# Minibinder variants against a DUF2249 domain-containing protein

The target was a DUF2249 domain-containing protein from a Gammaproteobacteria bacterium.

Target sequence: MSEVIIDVSDLEPPEPLEHILDNLADLPAQHWLRVHHRRDPVPLYRMLQQMGYRWNTDRVDANRFEILIWPADDPDPRTRKPGADAHP

Starting binder: SMEDRFVSLIVFTFNQAKANKGDPARQKRLKRLLRDTIRVFYAFKANGGVLPAPEEVESEDPAMTAEIAAILQQ

This is the structural model for those sequences.
């Protein structure tokens, strides 16, 4: 189980959406995507729903959002510690 | 609505690109189409809900951008 990380914080629309979807189309099995973004990308969420993904968005700071995106059929990556102690 | 049609086209094209990981040439074309569709969508929103002329959209394939706009006006 591994994480792919992208940072689109310095990009202007529509480039953040382009990069997010490009990375999701190539997302390997048993991976999830973490996105660093300057804004809450509300238009993205309806697309994710229809594409079969789940997500969690945290506002880390006034202008810093982290969006975690994973295939709906995969377990929620927030319940794991990737690469840490293998298991309890 | 026109926005619903854009979202449906984006979702459809994304699914086609994902399904074609085994055909790199076809996947590349589908990703280009996806990128152009997203750009037409954002220009449409920036225009207050008016489809852009092809030259208003920065695109790798302006003819494809014009086709996307024509399809959405049907």
């Amino acid at each position: 189980m591994s994480e792919v990380i992208i940072d689109v914080s310095d990009l202007e629309p529509p480039e953040p959406l382009e990069h997010i979807l490009d990375n999701l189309a190539d997302l390997p099995a048993q991976h999830w995507l973490r996105v660093h973004h300057r804004r809450d990308p509300v238009p993205l969420y309806r697309m994710l729903q229809q594409m079969g993904y789940r997500w969690n968005t945290d506002r880390v700071d006034a202008n810093r959002f982290e969006i975690l995106i994973w295939p709906a059929d995969d377990p929620d990556p927030r319940t794991r510690k990737p690469g840490a102690d293998a298991h309890p | 609505s026109m926005e619903d049609r854009f979202v449906s086209l984006i979702v459809f094209t994304f699914n086609q690109a994902k399904a074609n990981k085994g055909d790199p040439a076809r996947q590349k074309r589908l990703k280009r189409l996806l990128r152009d569709t997203i750009r037409v969508f954002y220009a449409f929103k920036a225009n207050g809900g008016v489809l852009p002329a092809p030259e208003e959209v920065e695109s790798e394939d302006p003819a494809m951008t014009a086709e996307i706009a024509a399809i959405l006006q049907q």

All structures and effects on binding below were computational predictions, not measurements.

## Variant 1: Leu33→Arg/Pro62→Ala

This variant ranked level with the starting binder, which remained the working design. Neither position, in binder helices 2 and 3 respectively, engaged the target steadily before or after mutation.

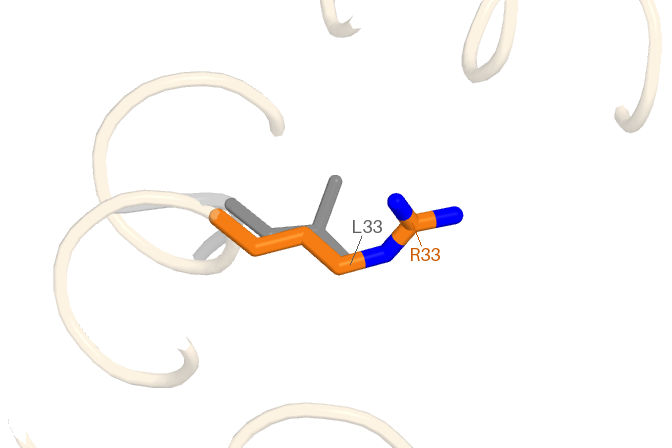
Leu33→Arg, with no target residue near enough to draw; close-ups show old side chains in gray, new ones in orange and target residues in blue. Throughout, dashed lines are the polar contacts of just the one model drawn; the description keeps to bonds found in a majority of the models.

## Variant 2: Val11→Ala/Leu34→Ile/Arg35→Leu

The trio ranked worse and was dropped. In helix 1, binder Val11 had packed against target Met47, Gln50 and Met51, whereas alanine reached only Gln50. In helix 2, Ile34 drew back from target Leu21, and Leu35 lost arginine's salt bridge to target Glu18. Thinner packing and lost charge pairing could both have contributed.

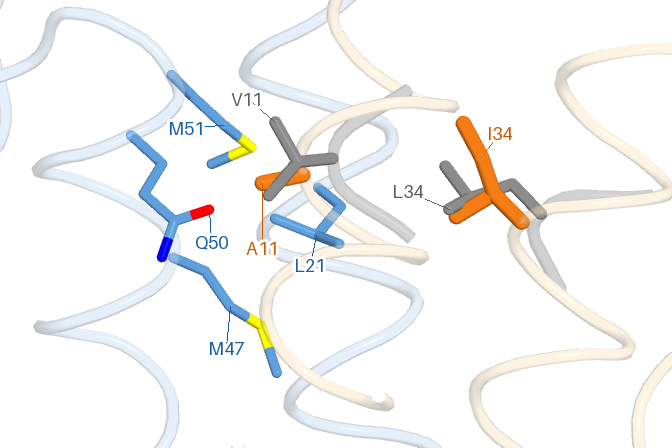
Val11→Ala and Leu34→Ile beside target Leu21, Met47, Gln50 and Met51.

## Variant 3: Val7→Lys/Ile10→Pro

These mutations were predicted to destabilize the complex severely and were discarded. Both binder positions still touched target Met47, but Lys7 lost valine's packing on target Arg46. Lysine may have been repelled by that arginine, and proline, lacking a backbone amide hydrogen, probably strained helix 1.

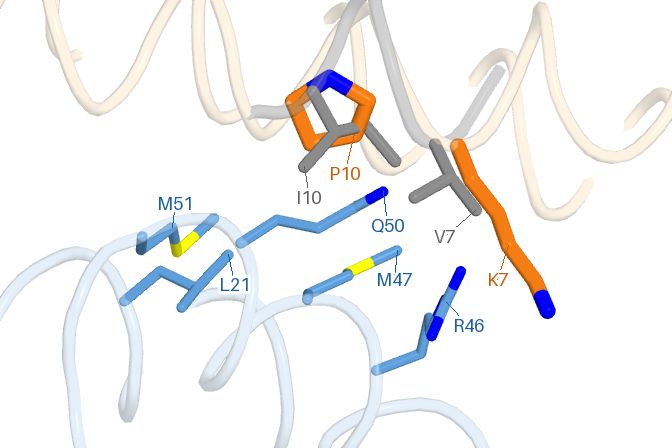
Val7→Lys and Ile10→Pro near target Arg46, Met47 and Met51.

## Variant 4: Phe14→Ile/Lys21→Tyr/Tyr42→Ile

The variant ranked far worse and was rejected. Binder Phe14 had nestled among target Leu21, Leu24, Ala25, Met51 and Tyr53; isoleucine missed Leu24 and Tyr53, suggesting an underfilled hydrophobic patch. In the binder loop, Tyr21 lost lysine's contact with target Asp26 and its hydrogen bond to the target Leu27 backbone. Binder Ile42 fell short of target Pro13.

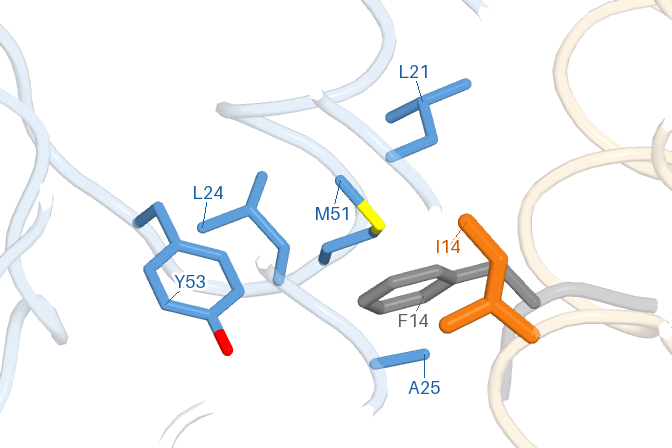
Phe14→Ile among target Leu21, Leu24, Ala25, Met51 and Tyr53.

## Variant 5: Val7→Ile/Phe14→Tyr/Arg35→Tyr

This set ranked worse and was not kept. Binder Ile7 preserved valine's contacts, while Tyr14 kept the ring packing and added hydrogen bonds to target Tyr53 and the Ala25 backbone. Binder Tyr35 traded the salt bridge with target Glu18 for a hydrogen bond to Asp22. The new bonds may not have offset that loss and the binder's loosened hold on target Asp26.

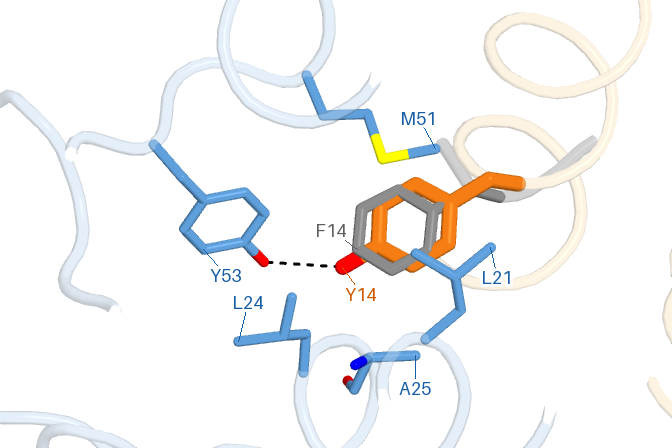
Phe14→Tyr with target Leu21, Leu24, Ala25, Met51 and Tyr53.

## Variant 6: Lys18→Glu/Lys21→Trp

Predicted to destabilize the complex, this pair was set aside. Binder Glu18 hydrogen-bonded to target Tyr53 as lysine had, but Trp21 found no steady partner. Replacing both lysines made the binder more negative near acidic target Asp26, a possible reason.

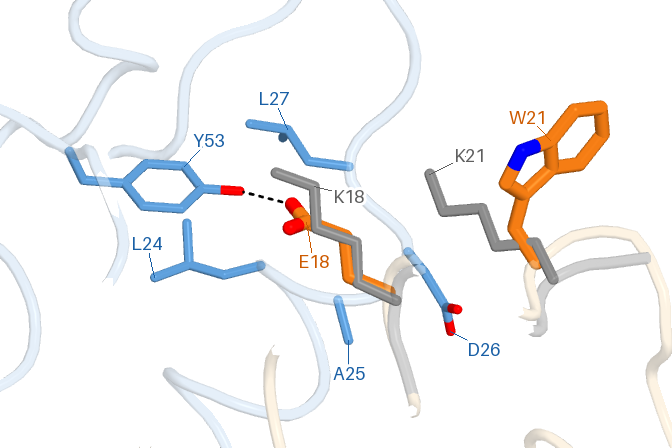
Lys18→Glu and Lys21→Trp near target Asp26, Leu27 and Tyr53.

## Variant 7: Ala70→Leu/Ile71→Leu

The ranking barely moved, and the working design stood. Both positions lay in binder helix 3, where neither the old nor the new side chains held any lasting target contact.

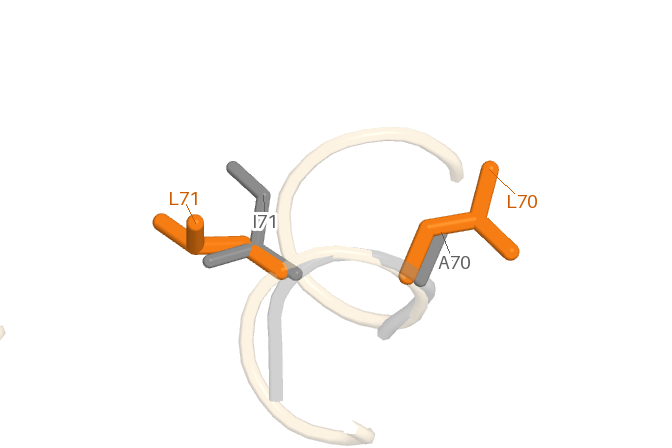
Ala70→Leu and Ile71→Leu, with no target residue close enough to draw.

## Variant 8: Glu3→Lys/Asp4→Asn

These mutations made no appreciable difference and were not adopted. Binder Asp4's salt bridge to target Arg46 became a hydrogen bond from asparagine, and Lys3 lost glutamate's glancing contact with it. Charge pairing at this end of helix 1 appeared dispensable.

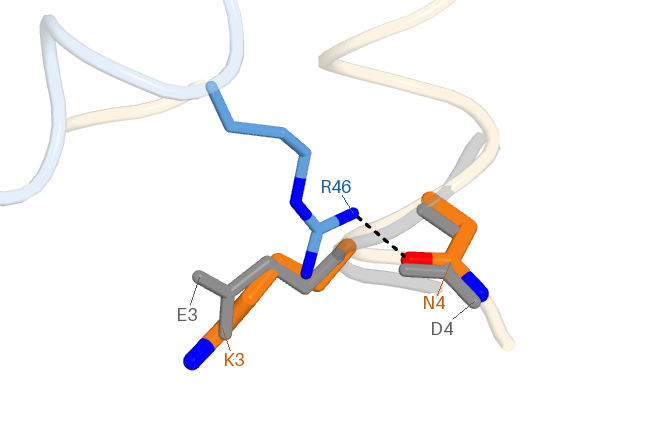
Glu3→Lys and Asp4→Asn beside target Arg46.

## Variant 9: Phe6→Ile/Thr13→Val

This pair ranked better and became the working design. Neither helix 1 position contacted the target steadily, before or after. Elsewhere, binder Phe41 gained packing on target Pro43, while binder Ile38 and Arg39 lost packing on target Pro14 and Glu18, respectively. The contacts did not clearly explain the gain; altered packing within the binder was one possibility.

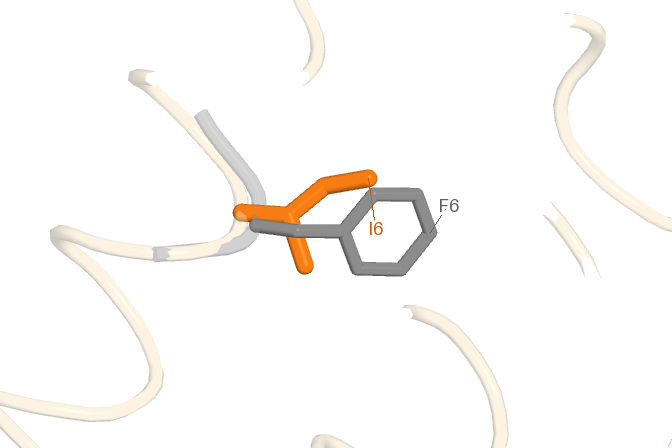
Phe6→Ile, with no target residue within drawing range.

## Variant 10: Phe14→Ile/Lys21→His/Tyr42→Phe

The combination ranked worse than the new working design and was dropped. Binder Phe42 retained tyrosine's packing on target Pro13, Pro14 and Leu17, and His21 only grazed target Asp26. Binder Ile14 again missed target Leu24 and Tyr53, making the lost ring a likely contributor.

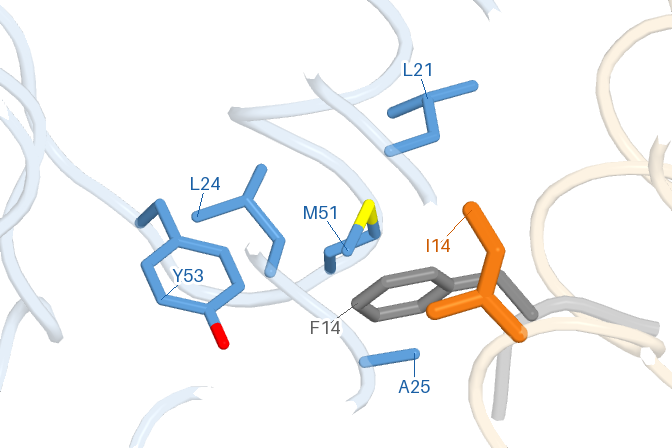
Phe14→Ile facing target Leu21, Leu24, Ala25, Met51 and Tyr53.

## Variant 11: Arg35→Ser/Ile38→Arg

A far worse ranking ruled this variant out. Binder Arg35 had rested against target Glu18, and Ile38 against Leu17 and Glu18. The mutated binder could not be placed reliably, so its contacts were unknown. Putting a charge against Leu17 while shortening residue 35 plausibly disrupted the seating of helix 2.

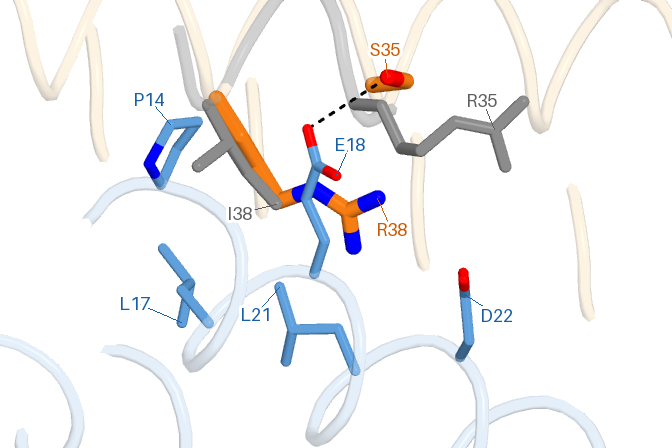
Arg35→Ser and Ile38→Arg near target Pro14, Leu17, Glu18, Leu21 and Asp22.

## Variant 12: Gln27→Arg/Tyr42→Ala

The result was essentially a tie, leaving the working design unchanged. Binder Gln27 had hydrogen-bonded to target Asp26; arginine formed a salt bridge there and bonded to the Ala25 backbone, while binder Lys21 lost its contacts. Binder Ala42 touched only target Pro14, but binder Phe41 now reached target Leu17, perhaps compensating.

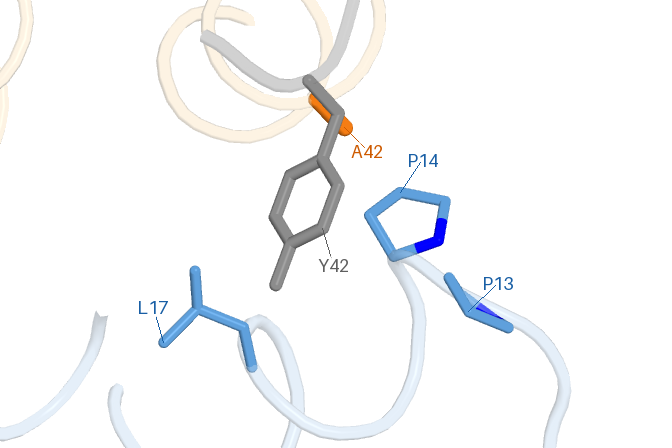
Tyr42→Ala beside target Pro13, Pro14 and Leu17.

## Variant 13: Val7→Ile/Gln27→Arg/Gln73→Ser

This variant ranked about the same and was not retained. Binder Ile7 packed on target Arg46 and Met47 like valine, and position 73 stayed out of contact. Binder Arg27 again engaged target Asp26 and Ala25 as binder Lys21 let go, suggesting an exchange of contacts without net benefit.

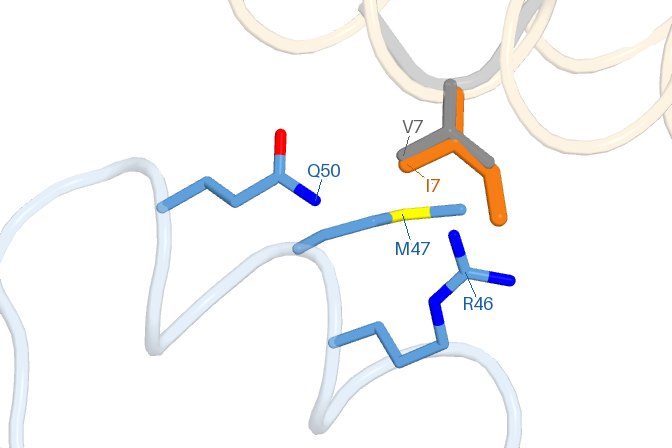
Val7→Ile against target Arg46, Met47 and Gln50.

## Variant 14: Ile10→Ala/Lys21→Asn/Phe41→Val

The prediction was a strongly destabilized complex, and the mutations were discarded. Binder Ala10 only brushed target Met47, which isoleucine had packed against. Binder Val41 kept target Met47 but lost Pro43, and Asn21 lost lysine's contacts. Shrinking both hydrophobic side chains around Met47 probably left that surface poorly covered.

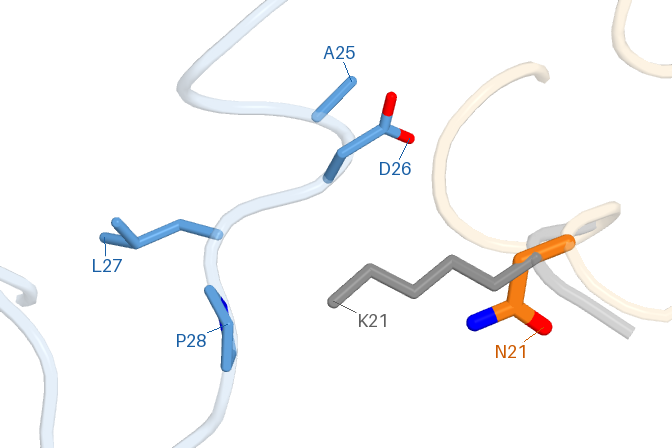
Lys21→Asn near target Ala25, Asp26, Leu27 and Pro28.

## Variant 15: Val11→Leu/Phe14→Val/Arg39→Tyr

These changes ranked worse and were left behind. Binder Leu11 added packing on target Met47 as binder Ile10 lost it. Binder Val14 retained only target Ala25 and Met51, and Tyr39 gave up arginine's salt bridge to target Glu18. The larger residue at 11 apparently could not cover these losses.

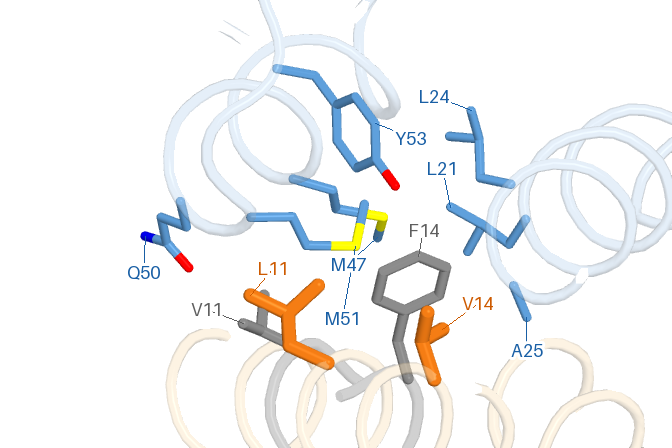
Val11→Leu and Phe14→Val with target Leu21, Leu24, Ala25, Met47, Met51 and Tyr53.

## Variant 16: Phe12→Glu/Lys21→Ala

Predicted stability was little changed, so the working design stayed. Binder position 12 had no steady target partner with either residue. Binder Ala21 gave up the contacts with target Asp26 and Leu27, suggesting that losing them alone did not account for the earlier declines.

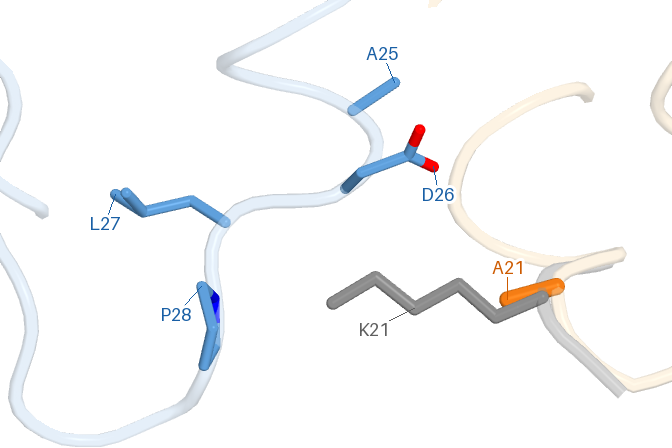
Lys21→Ala beside target Ala25, Asp26, Leu27 and Pro28.

## Variant 17: Phe14→Asn/Lys21→Arg/Lys31→Glu

This trio ranked far worse and was rejected. Small, polar binder Asn14 merely skimmed the hydrophobic patch. Binder Glu31, in helix 2, lost lysine's salt bridges to target Asp22 and Asp26 and was probably repelled by them. A salt bridge from binder Arg21 to target Asp26 did not rescue the variant.

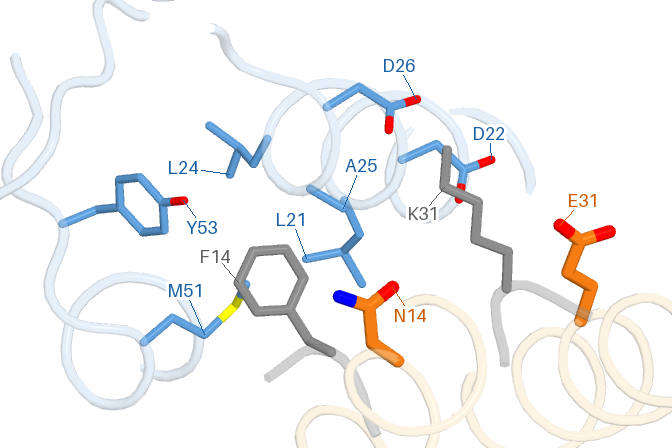
Phe14→Asn and Lys31→Glu near target Leu21, Asp22, Asp26, Met51 and Tyr53.

## Variant 18: Phe14→Arg/Lys18→Ile

Marked destabilization was predicted, and neither mutation was kept. Binder Arg14 hydrogen-bonded to target Tyr53 but left Leu21 and Leu24, a charged group presumably suiting those leucines poorly. Binder Ile18 exchanged lysine's bond to target Tyr53 for packing on Ala25.

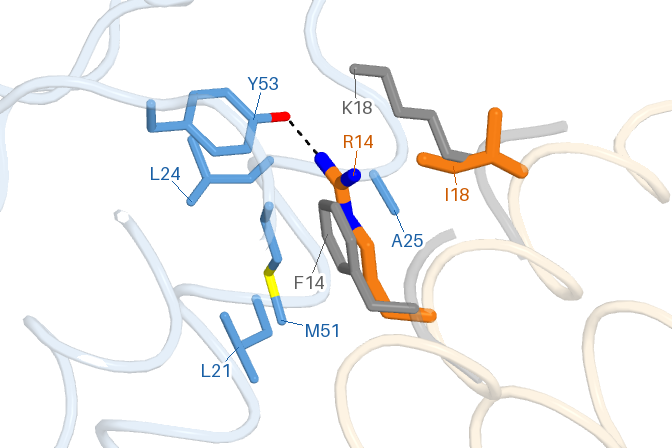
Phe14→Arg and Lys18→Ile among target Leu21, Leu24, Ala25, Met51 and Tyr53.

## Variant 19: Phe12→Glu/Pro24→Arg/Gln27→His

The variant ranked better and became the working design. Binder His27 preserved glutamine's hydrogen bond to target Asp26, while positions 12 and 24 made no steady contact. Binder Ile38 gained packing on target Leu21, and binder Arg39 on target Glu18. The Leu21 contact had also appeared in poorer variants, so the cause remained uncertain, and no single mutation could be credited.

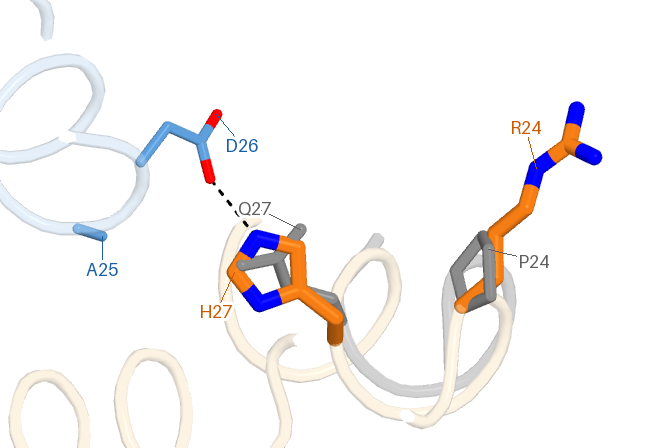
Pro24→Arg and Gln27→His near target Ala25 and Asp26.

## Final design and what the predictions favored

The best design carried Phe6→Ile/Phe12→Glu/Thr13→Val/Pro24→Arg/Gln27→His. It ranked better than the start, with a confidently predicted interface.

Final binder: SMEDRIVSLIVEVFNQAKANKGDRARHKRLKRLLRDTIRVFYAFKANGGVLPAPEEVESEDPAMTAEIAAILQQ

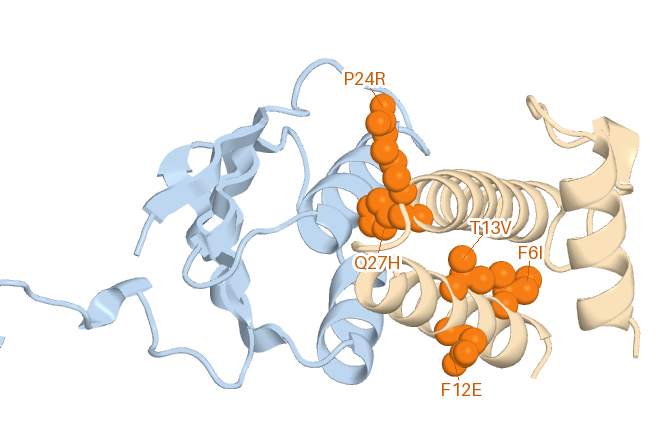
The final complex, with the target pale blue, the binder pale orange and side chains differing from the start as orange spheres.

The predictions favored a hydrophobic center on binder helices 1 and 2. Binder Phe14 covered the patch spanning target Leu21 to Tyr53, and every variant replacing it ranked worse, although always alongside other mutations. Binder Val7, Ile10, Val11 and Phe41 supplied nonpolar bulk around target Met47 and Met51, while Leu34 and Ile38 covered target Leu17 and Leu21.

Around that center, the predictions favored positive binder residues at 31, 35 and 39, facing target Glu18, Asp22 and Asp26. They also retained Lys18 bonding to target Tyr53 and a hydrogen-bond donor at 27 for target Asp26. Binder positions 3, 4, 21 and 42 appeared more forgiving, as did the sites tried in helix 3. The gains came with mutations that left the main contact residues largely intact.

The predictions argued against shrinking the central hydrophobic side chains, placing charges among them, putting proline inside helix 1, or facing the target's acidic residues with more negative charge.